# Reading a nanobody interface with Hfq

An arginine projects from a strand of Hfq, the bacterial RNA-binding protein, offering a binder a positive charge, hydrogen-bond donors and a flat surface to lean against. Here we follow a nanobody modelled over that site through a series of mutants. Every structure and every change in binding comes from computation, and none has been measured.

Target sequence: MGKAINLQDMFLNQVRKEGIGVTIYLMNSVQLRGLVRGFDAFTVLLDTPGKPTQLVYKHAVASIVPSRPIGGGRGHDEHPEEHQTEE

Starting nanobody: QVQLQESGGGLVQPGGSLRLSCAASGSISSFDEVGWYRQAPGKQREQVATINSGGFIYYADSVKGRFTISRDNAKNTVYLQMNSLKPEDTAVYYCNAFYRASKRSRSESWGQGTQVTVSS

Computed backbone of the complex, before any changes:
């Protein structure tokens, strides 16, 4: 639906192509975790372990957090997970 | 299938502290996300604190500033330091891991839970 700069589509396509797990935080504070299988202008298909594939409406989404950085290419930022949590 | 074993629960007075441990049978550095959920009697299970492989940490508003999640990748163990405990923190605390089962799939594992009771 958007033009050349549709940040939602770019983000969703990247996590889908790279197989990066995501946490979707819904507006009602519910969290869904899984793999993005596809999406369109209104929805995201999310594959959650132990459940049938879910259709998530984009208007219900507050944020999407990838399990690891997307698009970095270089890979190894030394993540602080070995040290501590409060950064 | 990753197995998770919690320990460190118990009975403590308000204002006290406990440290929960969760030992994993797999390499926790490779998990998409690992951490702690809790369920009080008559309530739905809620996310308490989690850390993902990218270092992003989530805390529920009700525990922020009092609880600290950390991990020791060499021991494949995740910790939850719980300070300034309140009766409202009374619940069964569950360790949870969300991890790669294959390139195209994920799996989820839960521990059996450890009881935390905050009571005067």
């Amino acid at each position: 639906m958007g033009k050349a700069i549709n940040l939602q589509d770019m983000f969703l396509n990247q996590v889908r192509k790279e197989g990066i797990g995501v946490t979707i935080y819904l507006m009602n504070s519910v969290q869904l975790r899984g793999l993005v299988r596809g999406f369109d202008a209104f929805t995201v298909l999310l594959d959650t372990p132990g459940k049938p594939t879910q259709l998530v409406y984009k208007h219900a989404v507050a944020s999407i957090v990838p399990s690891r950085p997307i698009g970095g290419g270089r890979g190894h930022d030394e993540h602080p997970e070995e040290h501590q949590t409060e950064e | 299938q990753v197995q998770l074993q919690e320990s460190g629960g118990g009975l403590v007075q308000p204002g006290g502290s406990l440290r929960l441990s969760c030992a994993a049978s797999g390499s926790i550095s490779s998990f998409d996300e690992v951490g702690w959920y809790r369920q009080a009697p008559g309530k739905q299970r809620e996310q308490v604190a989690t850390i993902n492989s990218g270092g992003f940490i989530y805390y529920a508003d009700s525990v922020k500033g009092r609880f600290t999640i950390s991990r020791d990748n060499a021991k494949n163990t995740v910790y939850l330091q719980m300070n300034s405990l309140k009766p409202e923190d009374t619940a069964v605390y569950y360790c949870n891991a969300f991890y790669r089962a294959s390139k195209r799939s994920r799996s989820e594992s839960w521990g059996q839970g450890t009881q935390v009771t905050v009571s005067s």

Numbering runs sequentially along each chain, without an antibody numbering scheme. The arginine is Hfq R33, which forms a salt bridge with nanobody E33 and E108, hydrogen bonds with Y37 and N96, and lies against F98. The nanobody's CDR2 loop follows Hfq V65 to S67, while CDR3 reaches Hfq G19, L35 and P49.

All mutations are in the nanobody. Each mutant is built on and compared with the template, the best design so far, and is discarded unless it becomes the new template.

## CDR2 along the Hfq backbone

S53L+R104E is predicted to be strongly deleterious. In the template, S53 hydrogen bonds to the backbone of Hfq S67, and R104 in CDR3 uses its own backbone to bond with Hfq R37. The mutant cannot be placed reliably, so its contacts are unknown. Both new residues retain their backbone groups, leaving the cause unclear.

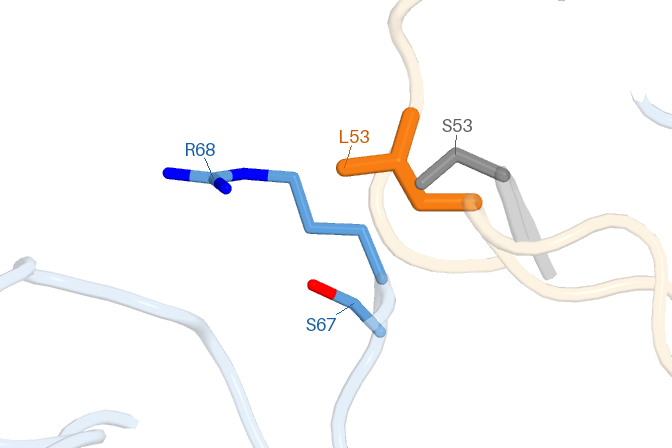
S53L laid onto the template's pose near Hfq S67 and R68, with the old side chain gray, the new one orange and target residues blue. Here and below, any dashes link polar atoms that lie close in one sampled model; the text follows the consensus of the predictions, so the two can differ.

S53L+F56Y is expected to enhance affinity greatly. L53 keeps the backbone bond to Hfq S67 and now rests against R68, plausibly along its aliphatic stem. Y56 covers Hfq V65 as phenylalanine did. The nanobody also shifts, so that Y37 bonds with Hfq Q31 and E108 meets Hfq P49. Neither mutation can take sole credit, but the tolerance of leucine here casts suspicion on R104E in the previous mutant. This design becomes the template.

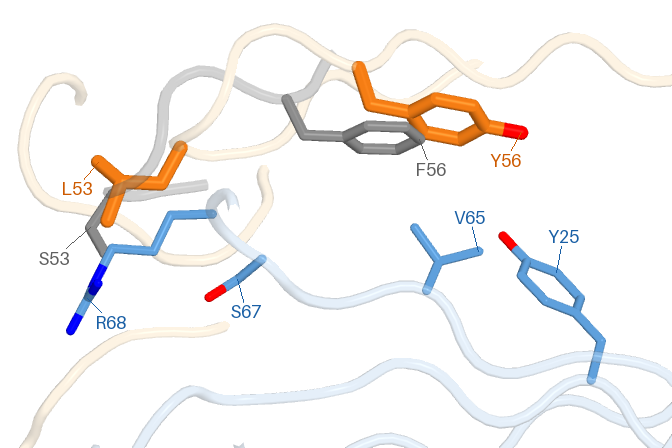
S53L+F56Y with Hfq Y25, V65, S67 and R68.

For L53T+K103T, the predicted effect is strongly negative. T53 retains leucine's contacts with Hfq S67 and R68, and position 103 in CDR3 has no steady partner before or after. Nanobody E108 loses touch with Hfq P49, but the contacts do little to explain so large a change.

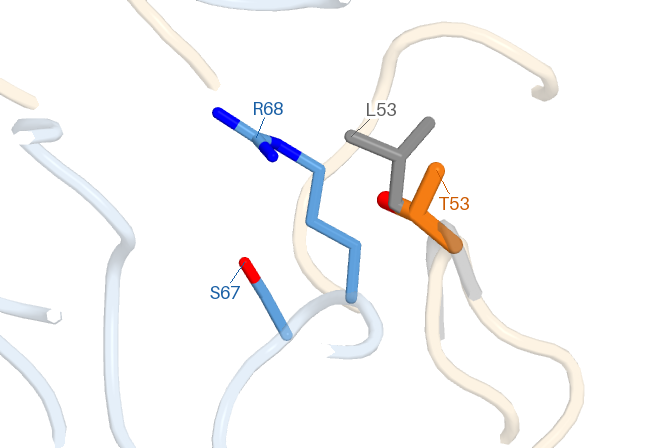
L53T beside Hfq S67 and R68.

L53V+G54K is computed to be highly unfavorable. Both template residues bond backbone to backbone with Hfq S67, whereas the mutant has no dependable placement. Glycine allows backbone angles that other residues resist, so lysine next to a β-branched valine may distort this turn.

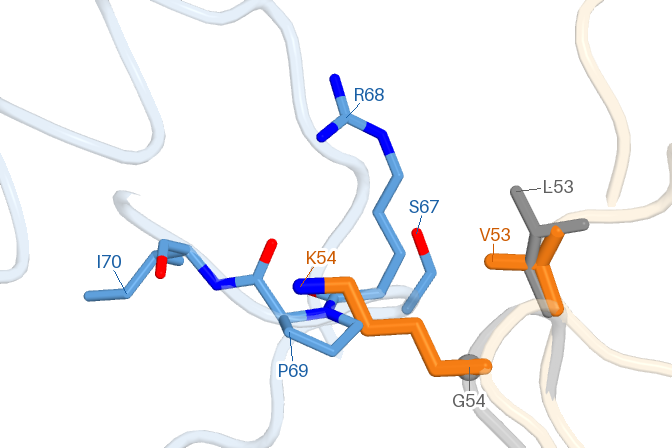
L53V+G54K laid onto the template's pose, with Hfq S67, R68, P69 and I70.

## The strand face and its borders

Y58F+E108V is predicted to strengthen binding. Y58 in CDR2 lies against Hfq Y25, which F58 only grazes. In CDR3, V108 gives up the salt bridge to Hfq R33 but stays against P49, and framework Q47 gains a hydrogen bond to Hfq Q31. A nonpolar neighbor may suit the proline while nanobody E33 still pairs with the arginine, although the two mutations are not separated. Both are carried into the new template.

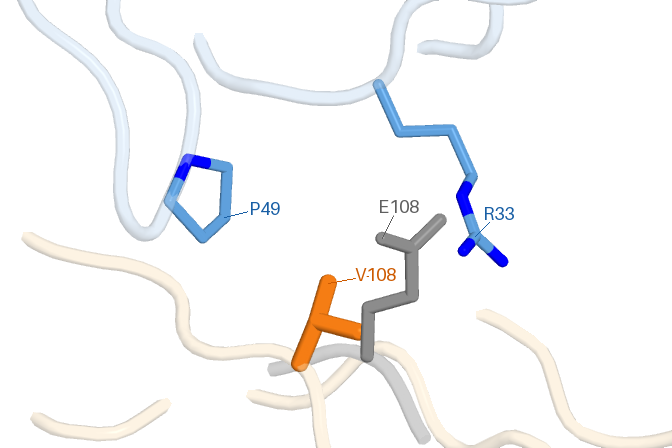
E108V with Hfq R33 and P49.

D32S+Y56F is expected to reduce affinity sharply. D32 in CDR1 touches and hydrogen bonds to Hfq S67, and Y56 covers Hfq V65. No trustworthy arrangement emerges for the mutant. Serine may be too short to keep the bond, or the tyrosine hydroxyl may matter in a way the contacts do not show.

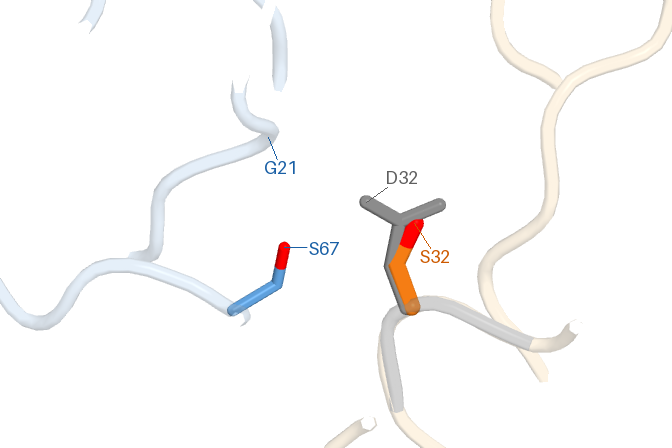
D32S overlaid on the template's pose near Hfq G21 and S67.

The predicted effect of G54F+F98P is large and negative. G54 bonds to the backbone of Hfq S67, while the F98 ring spans Hfq G21, R33, G34 and P49. The mutant's position is uncertain, but either change could be costly: phenylalanine may crowd the turn, and proline both removes the aromatic surface and constrains CDR3.

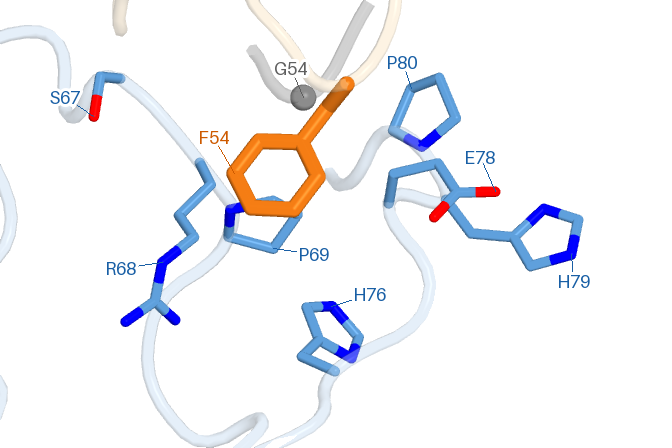
G54F on the template's pose, with Hfq residues including S67, R68 and P69.

N52Q+F58K is predicted to weaken binding severely. N52 bonds to the backbone of Hfq P66 and sits against S67, while F58 skims Hfq Y25. With no reliable model of the new complex, we can only infer that the longer amide may overshoot its partner, or that lysine suits the aromatic neighborhood poorly.

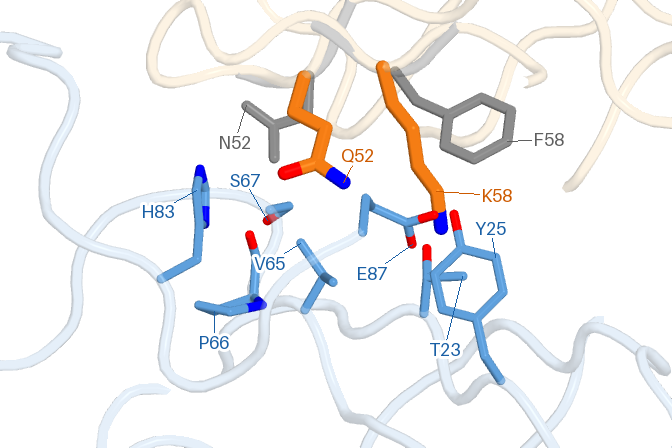
N52Q+F58K on the template's pose, with Hfq residues including Y25, V65, P66 and S67.

## CDR3 and the neighboring loops

G54D+R106V is computed to be very unfavorable. Template R106 lies along Hfq L35 and hydrogen bonds to the backbone of G19, a reach that valine lacks. Aspartate meanwhile adds bulk and charge where G54 meets Hfq S67. Either could explain why the mutant finds no convincing orientation.

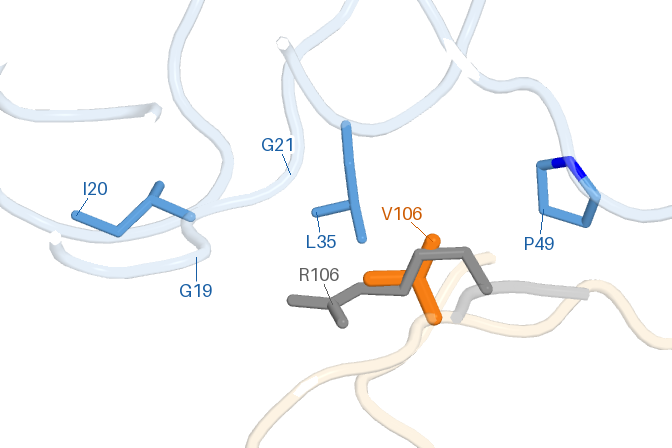
R106V with Hfq G19, I20, G21, L35 and P49.

D32K+S105G is predicted to be highly deleterious. D32 bonds with Hfq S67, whereas S105 merely brushes Hfq L35, and the new contacts cannot be assigned. Reversing the charge and lengthening the side chain at 32 is a plausible cause, though glycine could also loosen CDR3.

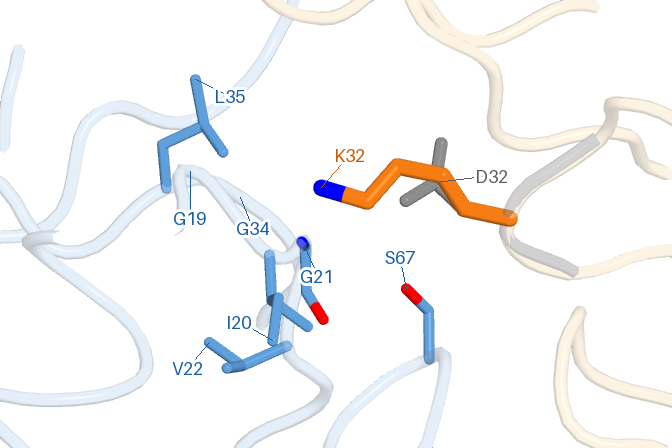
D32K overlaid on the template's pose, with Hfq residues including G21, L35 and S67.

N96E+R106I is expected to reduce affinity greatly. E96 turns a hydrogen bond with Hfq R33 into a salt bridge. I106 nestles against Hfq G34, L35 and P49 but drops the bond to G19, which nanobody R100 picks up. As the nanobody shifts, Y56 gains contact with Hfq Y25, while Y37 loses its hold on Hfq Q31 and R33. Attractive local contacts seem to come at the expense of the framework's fit.

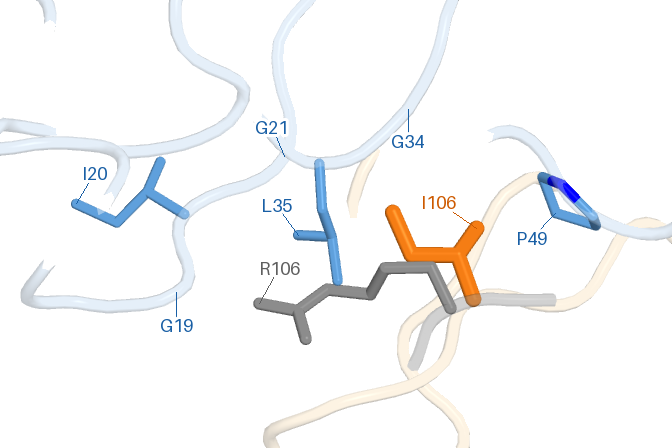
R106I among Hfq G19, I20, G21, G34, L35 and P49.

For Y56W+F98L, the predicted effect is strongly negative. The template's rings cover Hfq V65 and the patch around Hfq G21 and G34, respectively, and the mutant has no well-defined placement. Tryptophan may be too bulky, or leucine may cover the glycines less well than a flat ring.

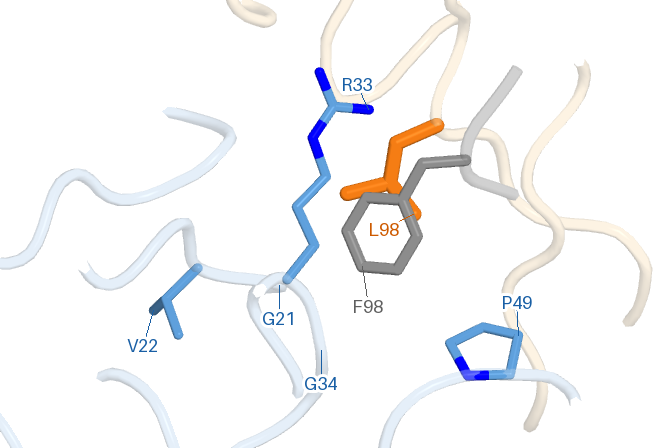
F98L with Hfq G21, V22, R33, G34 and P49.

G54D+S107D is predicted to weaken binding by a wide margin. G54 bonds to Hfq S67, S107 lightly touches Hfq P49, and neither aspartate can be located with confidence. Every replacement of G54 so far accompanies an uncertain complex, suggesting that the turn needs glycine, although each comes with a second mutation.

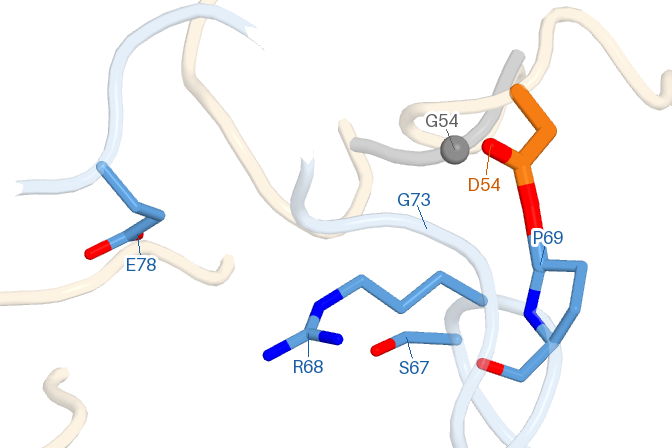
G54D with Hfq S67, R68, P69, G73 and E78.

D32Y+R106K is computed to be strongly unfavorable. The template's hydrogen bonds to Hfq S67 and G19 are both at stake, and the mutant's orientation is unresolved. Lysine preserves the charge but not arginine's reach or bonding geometry, while tyrosine may not fit where aspartate does.

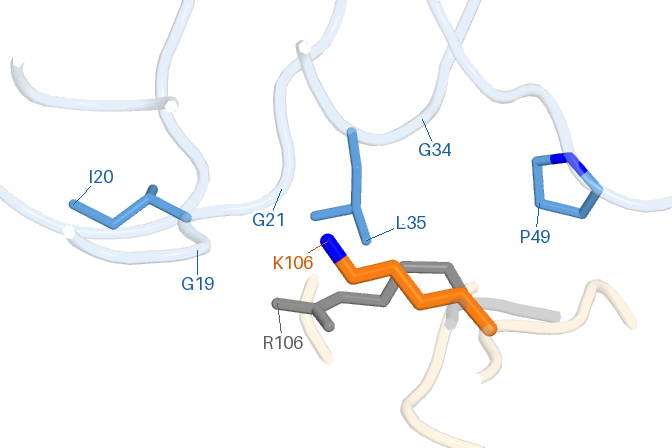
R106K laid onto the template's pose, with Hfq residues including G19, L35 and P49.

## The nonpolar contacts at Hfq P49, L35 and V65

F98E+V108E is predicted to be severely deleterious. Both template residues contact Hfq P49, and F98 also covers G21, R33 and G34. Glutamates might look like good partners for the arginine, yet no credible complex results. Losing nonpolar surface and clustering acids near nanobody E33 probably outweigh that attraction.

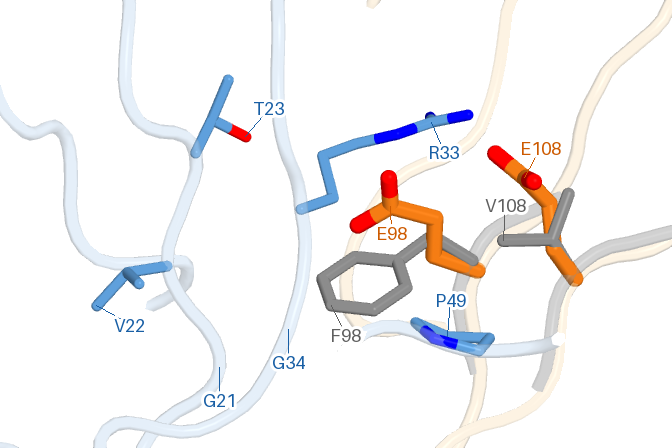
F98E+V108E on the template's pose, with Hfq residues including G21, R33, G34 and P49.

F58Y+R106L is expected to reduce affinity steeply. Y58 restores fuller contact with Hfq Y25, and L106 lies against Hfq G34 and L35, leaving the bond with Hfq G19 to nanobody R100. Elsewhere, Y37 no longer rests against Hfq Q31, Q47 loses its bond to that residue, and F98 leaves Hfq G21. As with isoleucine, a hydrophobic residue at 106 may unsettle the wider interface.

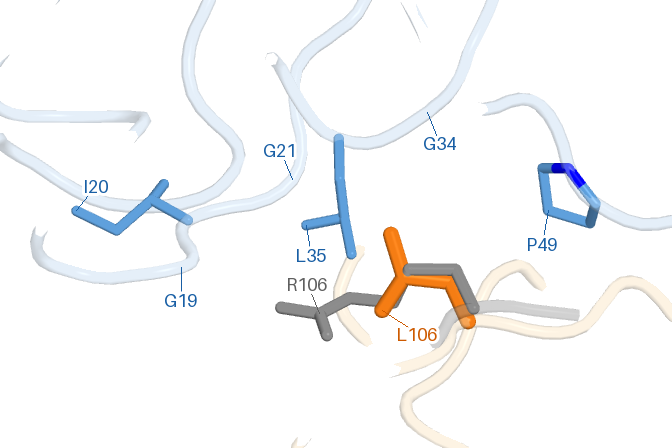
R106L with Hfq G19, I20, G21, G34, L35 and P49.

The predicted effect of Y56Q+V108L is very negative. L108 keeps valine's contact with Hfq P49, but Q56 only skims Hfq V65 and P66. The nanobody moves, N52 loses its bond to Hfq P66, and Y37 no longer lies against Hfq Q31. The ring at 56 may help seat CDR2, though the larger leucine could also drive the shift.

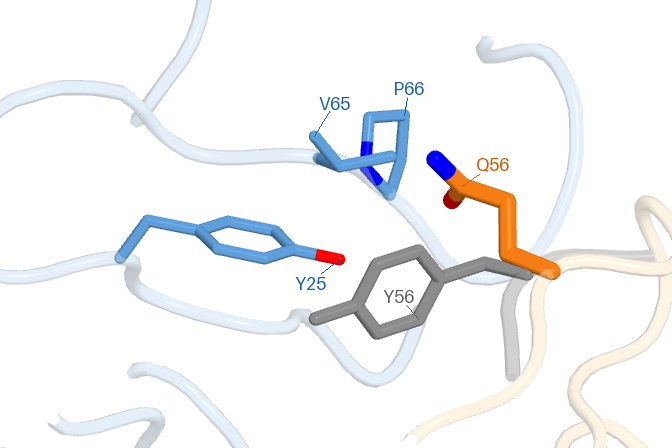
Y56Q, with the template laid onto the new pose, near Hfq Y25, V65 and P66.

## The whole interface

The best design carries S53L+F56Y+Y58F+E108V. Its interface is modelled with confidence, and together these mutations are predicted to strengthen binding greatly over the starting nanobody.

Final nanobody: QVQLQESGGGLVQPGGSLRLSCAASGSISSFDEVGWYRQAPGKQREQVATINLGGYIFYADSVKGRFTISRDNAKNTVYLQMNSLKPEDTAVYYCNAFYRASKRSRSVSWGQGTQVTVSS

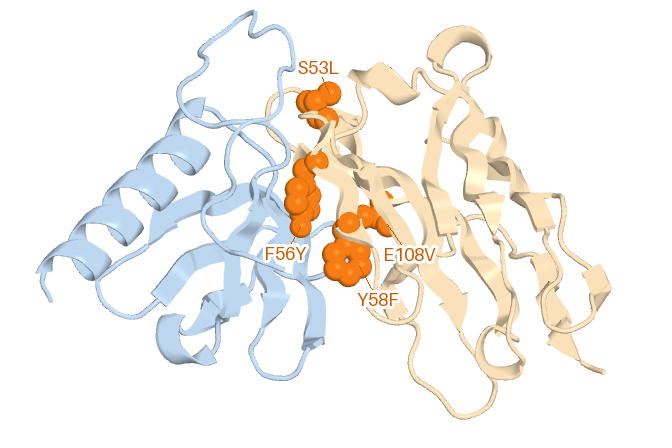
The final complex, with Hfq pale blue, the nanobody pale orange and the side chains that differ from the start as orange spheres.

The predictions favor a binder that surrounds Hfq R33 with an acid at 33, neutral hydrogen-bonding partners at 37 and 96, and a flat aromatic ring at 98. Framework Y37 and Q47 hold Hfq Q31. Along Hfq V65 to R68, the favored nanobody residues are short, polar D32 and N52, hydrophobic L53, flexible G54 and aromatic Y56. In CDR3, the preference is for arginine at 106, reaching past Hfq L35 to G19, and a small nonpolar residue at 108 against Hfq P49, accompanied by phenylalanine at 58 in CDR2.

Because the mutations come in pairs, these individual preferences remain inferences. Taken together, the predictions argue against replacing the nanobody's G54, D32 or R106, removing the rings at 56 and 98, adding acids around Hfq R33, or gaining a local contact at the cost of the framework's hold on Hfq Q31.